Nanobody variants against a Tox-ART-HYD1 domain-containing protein

The starting design was a 125-residue nanobody, modelled against a Tox-ART-HYD1 domain-containing protein from Streptosporangiales, with CDR3 supplying much of the interface.

Target sequence: MPARLWHYTDEQGQRSILESRCLLPSLKDGNPKDARYGDGQYLSDVHPGTMSAAQLARCFVRVPWLSSRFTHYIEVDVTGLELVLCRRHVILVPGREPLALEGRIVCWGVNEWLGT

Starting nanobody: QVQLVESGGGSVQAGGSLRLSCAASGYTDSLEFMGWFRQAPGKEREGVAALNLDGGSTYYADSVKGRFTVSLDNAKNTVYLQMNSLKPEDTALYYCAATEKATVNPSNIYVNIYWGQGTQVTVSA

Structure prediction before any mutation:
Amino acid sequence: MPARLWHYTDEQGQRSILESRCLLPSLKDGNPKDARYGDGQYLSDVHPGTMSAAQLARCFVRVPWLSSRFTHYIEVDVTGLELVLCRRHVILVPGREPLALEGRIVCWGVNEWLGT
Amino acid sequence: QVQLVESGGGSVQAGGSLRLSCAASGYTDSLEFMGWFRQAPGKEREGVAALNLDGGSTYYADSVKGRFTVSLDNAKNTVYLQMNSLKPEDTALYYCAATEKATVNPSNIYVNIYWGQGTQVTVSA
């Protein structure tokens, strides 16, 4: 079981999470393809710097023009959380409530892909 | 709530052109991108082209670059796909898609996407 997972977001999303110290759940509406995974916080086991933002967009949301949403990350200690592997690189913390990140934020940064 | 209505599909000979239209209505202020996906029988749906409604930046799949052009008519909330030099492999059901602006809510592995009904494009050899 992993102890560390990553939440990918944009700069504003990263700032908001760091200020609020919580991760709001994704709730299934309007996207039937993702409905089969359920409500909760979606995290990834992709280490920062190992995929570009464009690769992350293809991986996570299958919409190639949304790379700007995956430019930043927060590393989260998931010890003691229930985890569901939804598909390759997509892990769910199930629930409908905000996930408190107090004591769980390990580090954060920009997802810099250096493979030119 | 956003509604998307496509038009302009049809049949054409290889080398021909078609122009697709996608008119958006409802609460469109929440939208960030509009674009097209396509799905051929037995294949996965793929992104084709899109533009950012705020800044005009564009995306094109490699397979359509130089042949397809996406454009916006702000006055009509309508996005167009001009498809030139059509090939039989462009045959597919084309869907207009609109994606909402990111919120400050950080759970962005999900994207809220509105879909049109689809319009068929058939390119004969």

Binder F33, F37, A50 and Y59 gathered around W65, in a hydrophobic target loop running from V63 to L66. Target R69 formed a salt bridge with binder E32 and a hydrogen bond with the backbone of binder E100. Further along CDR3, P106 rested on target I17, L23 and L24, I109 on target Y42, F60 and V90, and V111 on target V61, L66 and R69.

All structures and binding effects described here were computed, and none was measured. Each variant was made from the best design so far, called the reference, and compared with it. Changes always refer to binder positions.

1. The first change was P to V at position 106, in CDR3. Predicted verdict: a gain. Proline had lain against target I17, L23 and L24, with a backbone hydrogen bond to H7, whereas valine sat on target L24 and S26. Binder N105 picked up target I17 and binder F37 reached target P64, while binder Y110 left target D34. Removing the proline ring may have let the loop settle more comfortably. This variant became the reference.

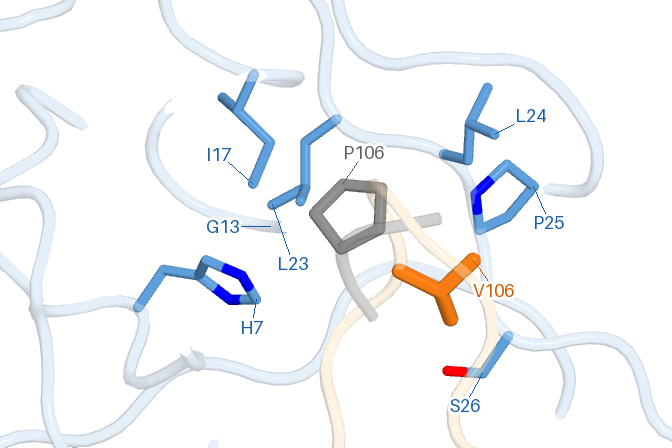
P to V at position 106 near target H7, I17, L24 and S26, with the old side chain gray, the new one orange and target residues blue. These views use one predicted model apiece and draw its polar contacts as dashes; the text counts only contacts that most of the models share.

2. With F to K at position 33 and V to W at position 106, predicted binding came out far weaker than for the reference. In CDR1, F33 had covered target W65 and L66, while V106 had met target L24 and S26. The variant could not be placed reliably. Either a charge on the hydrophobic patch or a bulky ring in CDR3 could have been responsible.

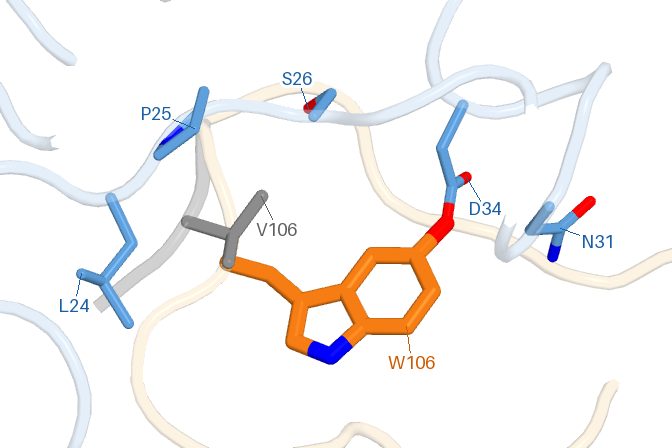
V to W at position 106 beside target L24, P25 and S26.

3. Introducing E to I at position 100 gave a steep decline in predicted binding. This CDR3 glutamate had bonded to target R69 through its backbone, which isoleucine could also do in principle, yet no dependable pose emerged. The old contact did not explain the loss, though a branched, nonpolar side chain may have altered the loop's shape.

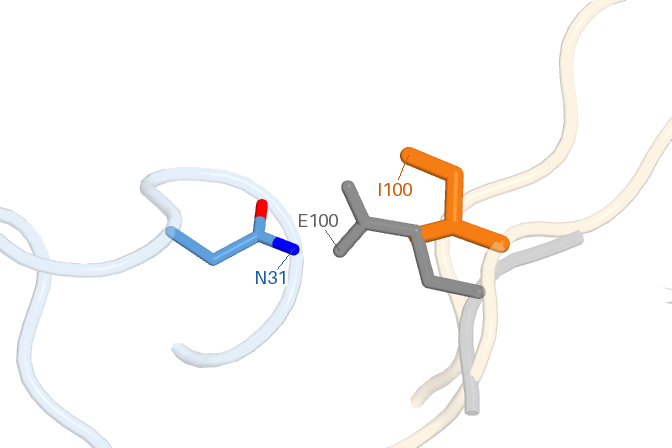
E to I at position 100, shown with target N31.

4. Carrying V to L at position 106, the nanobody was predicted to be a weaker binder than the reference. Valine's fit against target L24 and S26 gave way to an uncertain placement. Since leucine is also hydrophobic, the site seemed to select for shape, favoring a shorter side chain that branches next to the backbone.

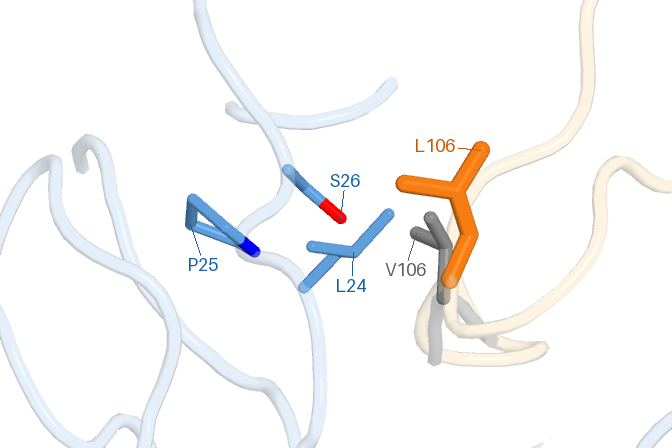
V to L at position 106 beside target L24, P25 and S26.

5. The variant with A to Y at position 50, Y to L at position 59, V to I at position 104 and S to P at position 107 was expected to bind far more weakly than the reference. In CDR2, A50 and Y59 had both lain against target W65. In CDR3, V104 had only grazed the target, but S107 had hydrogen-bonded to target H7 and the Y42 backbone. No clear pose remained. Crowding at target W65 and loss of the serine hydroxyl were both plausible causes.

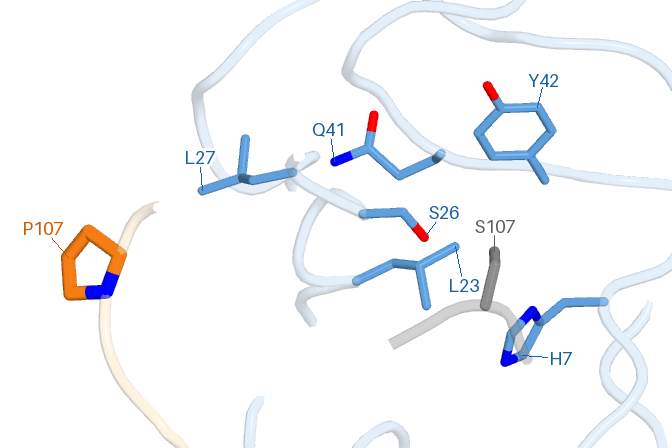
S to P at position 107, laid onto the earlier design's pose near target H7, Q41 and Y42.

6. Next came V to P at position 104 and Y to P at position 110, both in CDR3. Predicted verdict: a gain. Position 104 stayed at the fringe, near target S16. At 110, a tyrosine that had hardly reached target K33 became a proline seated on target Y42, although binder N112 lost target N31. Proline sits well against aromatic rings and stiffens loops, and either effect may have helped. Both changes were carried forward.

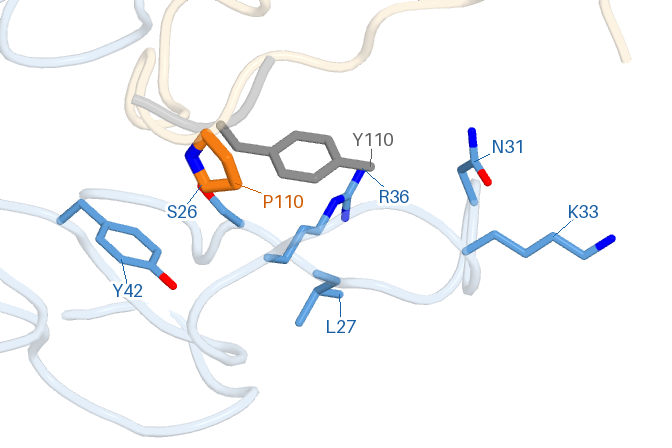
Y to P at position 110 among target S26, K33 and Y42.

7. With E to F at position 32 and T to Y at position 99, modelled binding came out far weaker than for the reference. The CDR1 change removed the acid that had paired with target R69. The CDR3 change put a large ring where threonine had skimmed target V63, W65, L66 and R69. Without a trustworthy pose, a lost salt bridge could not be told apart from overcrowding as the cause.

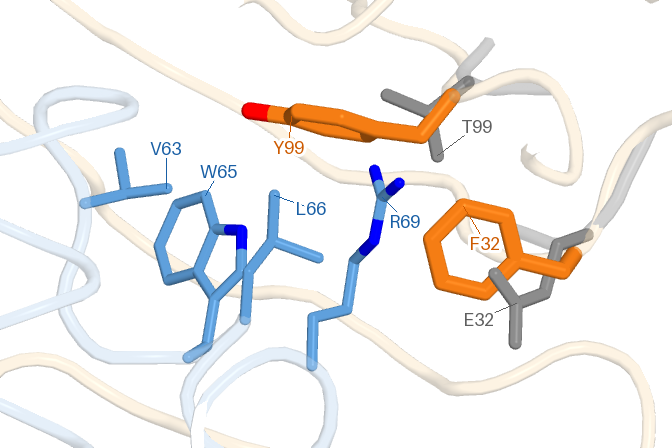
T to Y at position 99 and E to F at position 32, with target V63, W65, L66 and R69.

8. Introducing V to T at position 106 and I to S at position 109 brought a decline in predicted binding. Threonine kept target L24 but lost S26. Serine traded isoleucine's contact with target Y42 and F60 for a hydrogen bond to S26, and binder N108 lost its bond to the target R69 backbone. The new polar contact probably did not repay the loss of hydrophobic burial.

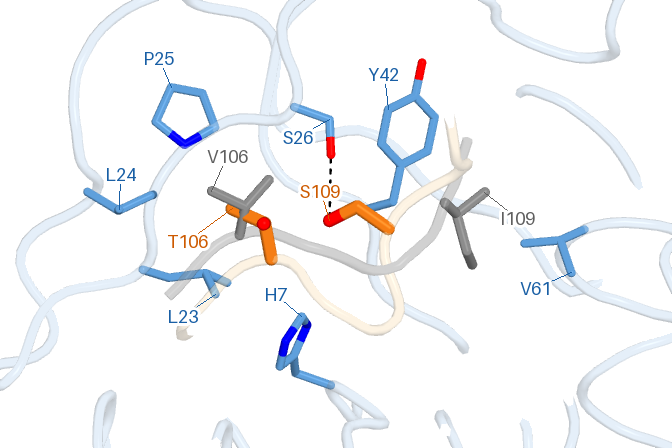
I to S at position 109 and V to T at position 106, with target L24, S26 and Y42.

9. Carrying A to P at position 102 and V to R at position 111, the nanobody was computed to be a weaker binder than the reference. Position 102 only brushed target D10 and R69 in either form. At 111, valine had nestled against target V61 and L66, whereas arginine brought a positive charge close to target R69. Repulsion in place of a nonpolar fit was the likelier explanation, although neither CDR3 change was tested alone.

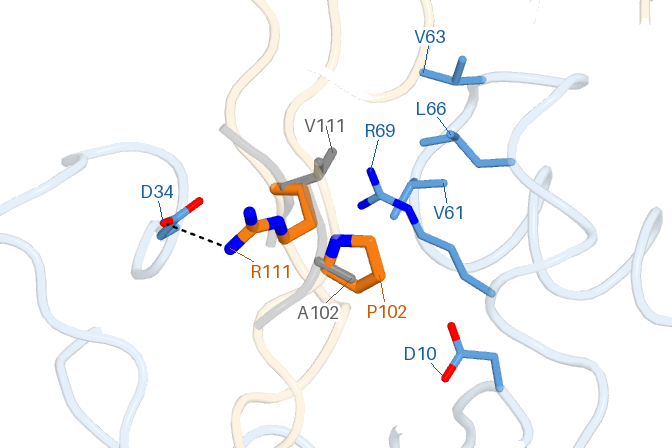
V to R at position 111 and A to P at position 102, with target D10, V61, L66 and R69.

10. The variant with T to I at position 99 and N to G at position 105 was expected to bind more strongly than the reference. Isoleucine settled onto target V63, W65 and L66, which threonine had scarcely reached. Glycine gave up asparagine's side-chain contacts, including hydrogen bonds to target S16, S20 and C22, but kept the backbone pairing with target L24. Binder F37 lost target P64. Better filling of the hydrophobic patch, a freer backbone at 105, or both may have outweighed these losses. This became the reference.

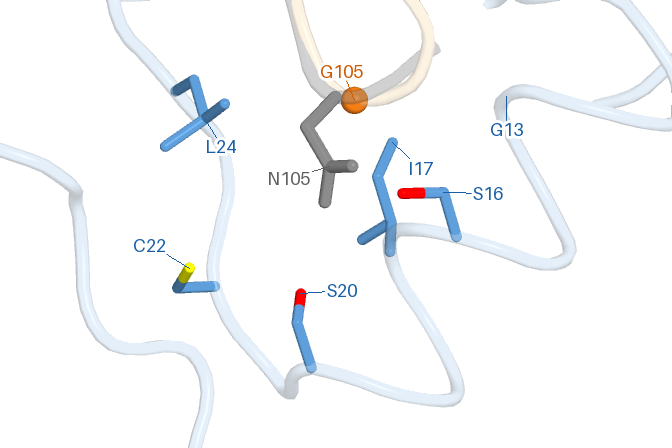
N to G at position 105 near target S16, S20, C22 and L24.

11. F to L at position 33, Y to F at position 59, P to N at position 104 and S to R at position 107 were assessed together. Predicted verdict: a large loss. Binder F33 and Y59 had flanked target W65, P104 had met target Q12, and S107 had lain against target Y42. The variant found no convincing pose. Arginine may have been too large for the serine's place, but the other changes could also have contributed.

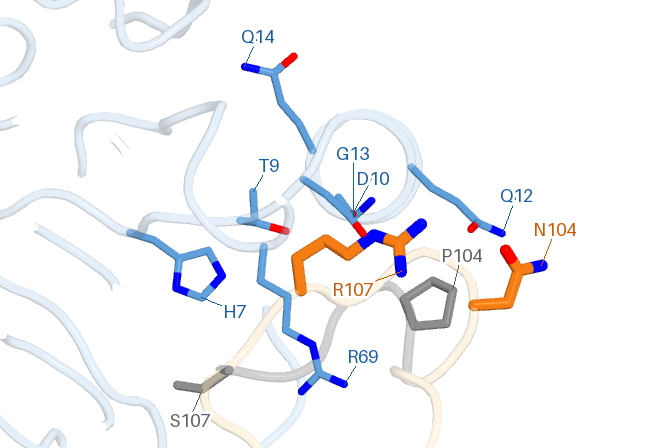
S to R at position 107 and P to N at position 104, laid onto the earlier design's pose near target H7, D10 and Q12.

12. With F to Y at position 33, predicted binding came out about equal to the reference. Tyrosine preserved the ring's contact with target W65 and L66 and added a hydrogen bond to target S68. Such a bond may earn little when it merely replaces bonds to water. The reference stayed as it was.

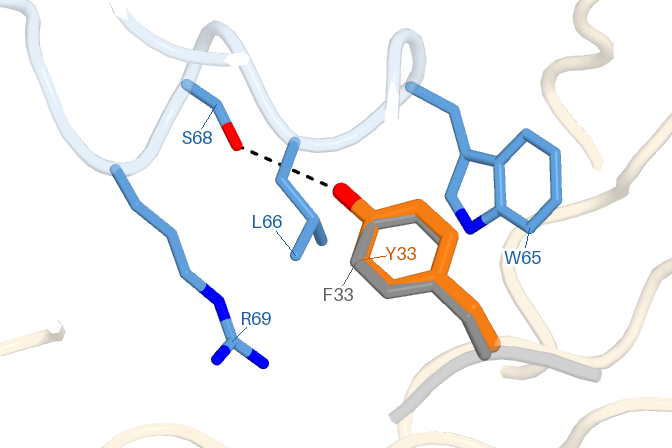
F to Y at position 33 beside target W65, L66 and S68.

13. Introducing E to D at position 32, F to G at position 33, S to N at position 107 and I to M at position 113 produced a sharp decline in computed binding. Glycine removed the ring that had covered target W65 and L66, and aspartate shortened the acid that had reached target R69. Binder S107 had adjoined target Y42, while I113 had only grazed target V63. The new pose was too uncertain to read, leaving the missing ring as one suspect among several.

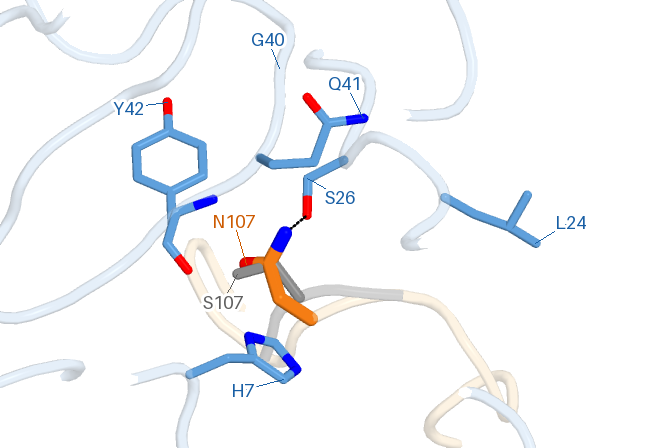
S to N at position 107 among target H7, L24, S26 and Y42.

14. Carrying G to S at position 55 and N to R at position 108, the nanobody was predicted to be a stronger binder than the reference. Position 55, in CDR2, had no lasting target contact before or after. In CDR3, arginine stayed against target R69 and F70 and exchanged a hydrogen bond to the R69 backbone for a salt bridge with target D10. Binder A102 lost target R69. The charge pair plausibly helped, though it was not isolated. Both changes were kept.

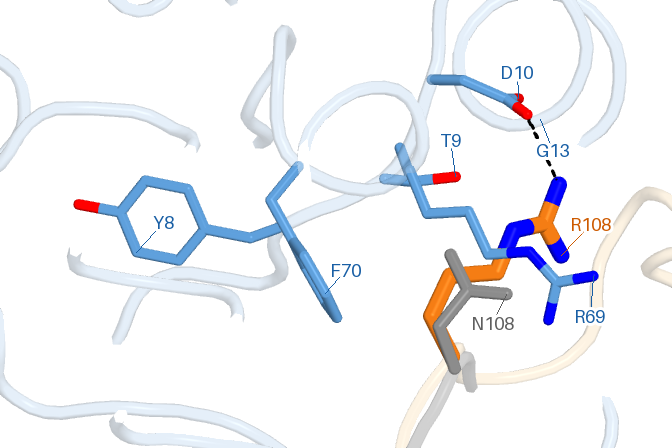
N to R at position 108 near target D10, R69 and F70.

15. The variant with G to V at position 105 and V to M at position 106 was expected to bind far more weakly than the reference. V105 kept the backbone pairing with target L24 and added contact with target S16, I17 and L24, while M106 still met target L24 and S26. Elsewhere, binder P110 gained target S26, but binder P104 left target Q12, R108 left target R69, and I109 lost its backbone bond to target S26. The extra bulk seemed to displace the rest of the loop.

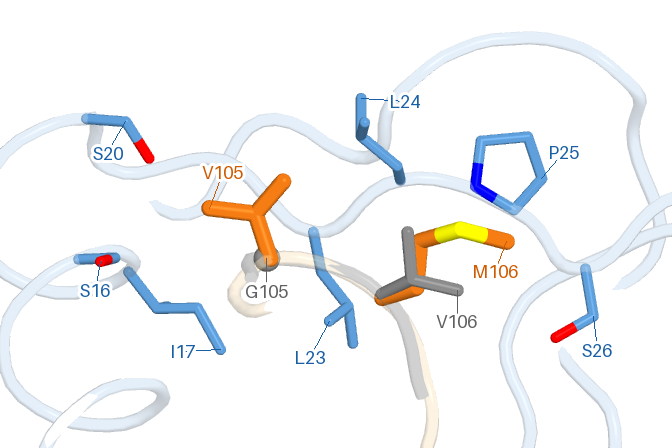
G to V at position 105 and V to M at position 106, with target S16, I17, L24 and S26.

16. F to Y at position 33, T to R at position 103, R to S at position 108 and I to L at position 109 were combined. Predicted verdict: a gain. Y33 stayed on target W65 and L66, and position 103 remained without a stable contact. S108 gave up arginine's contacts, including the salt bridge, for hydrogen bonds to target strand residues H7 and Y8. L109 added target F70 to Y42 and F60. Binder S107 gained a backbone pairing with target L24, while positions 106, 107 and 110 each shed some packing. The benefit may have come from reseating CDR3, since the change at 33 had been neutral alone. All four changes entered the reference.

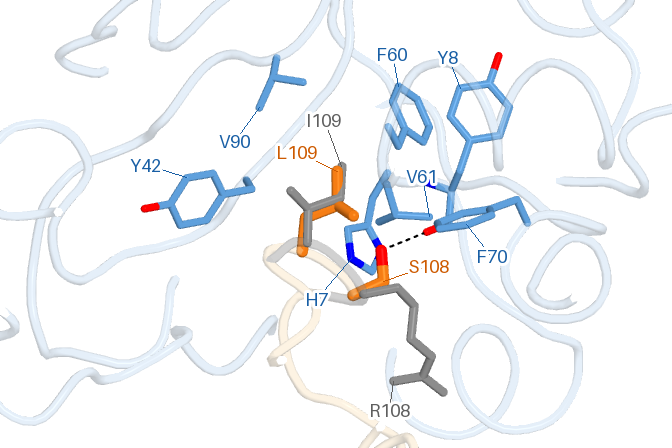
I to L at position 109 and R to S at position 108, with target H7, Y8, Y42, F60 and F70.

17. With E to S at position 100 and V to G at position 106, modelled binding came out far weaker than for the reference. Serine retained the backbone bond to target R69, but glycine only skimmed target L24, where valine had sat snugly. A new hydrogen bond from binder S107 to target S26 did not compensate. Lost packing, a looser loop or removal of an acid near target R69 could each have mattered.

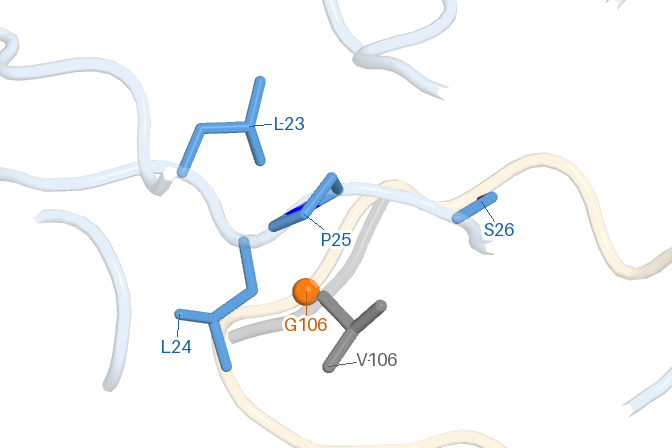
V to G at position 106 beside target L23, L24, P25 and S26.

18. Introducing K to Y at position 101 and I to V at position 113 led to a large decline in predicted binding. These CDR3 residues had made only glancing contact, K101 with target R69 and I113 with target V63, yet the variant had no reliable pose. The contacts did not account for this result.

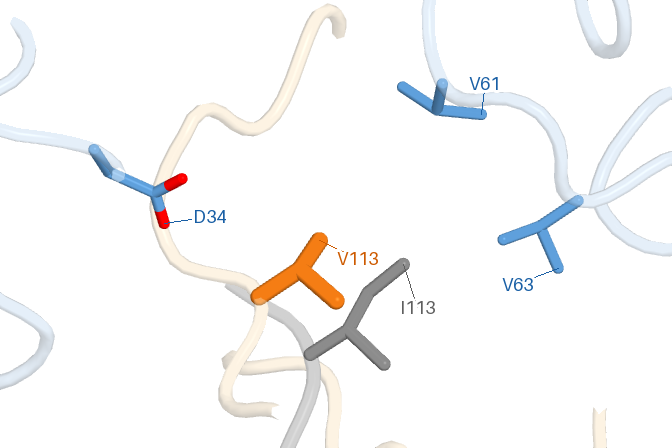
I to V at position 113, shown with target D34, V61 and V63.

Variant 16 was the best design overall, with a confidently modelled interface and predicted binding far stronger than at the start. It accumulated the changes from variants 1, 6, 10, 14 and 16, ending with Y33, S55, I99, R103, P104, G105, V106, S108, L109 and P110 as its new residues.

Final nanobody: QVQLVESGGGSVQAGGSLRLSCAASGYTDSLEYMGWFRQAPGKEREGVAALNLDSGSTYYADSVKGRFTVSLDNAKNTVYLQMNSLKPEDTALYYCAAIEKARPGVSSLPVNIYWGQGTQVTVSA

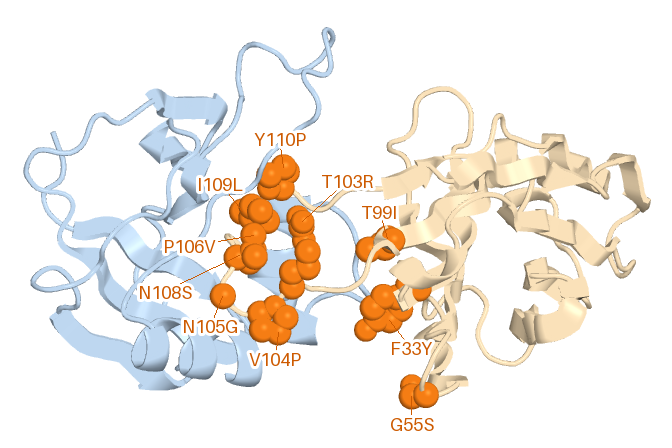
The whole final complex, with the target pale blue, the binder pale orange and side chains that differ from the start as orange spheres.

The predictions favored a binder that enclosed the target's V63 to L66 loop in nonpolar side chains: F or Y at 33, aromatics at 37 and 59, a small residue at 50, and aliphatic residues at 99 and 111. Near target R69, they favored keeping glutamate at 32 and 100. Along CDR3, they favored glycine at 105, compact valine at 106 and serines at 107 and 108, in a stretch whose backbone bonded to target H7, L24 and S26. Leucine at 109 suited the target aromatics Y42, F60 and F70, with proline at 110 also resting on target Y42.

The predictions disfavored leucine at 106 and isoleucine at 100 as single changes. Less certainly, because the changes came in groups, they argued against losing the ring at 33 or the acid at 32, adding bulk at 50 or from 105 to 107, and placing tyrosine at 99, glycine at 106, a polar residue at 109 or a positive charge at 111. Overall, they favored close nonpolar fit and backbone pairing over extra side-chain hydrogen bonds.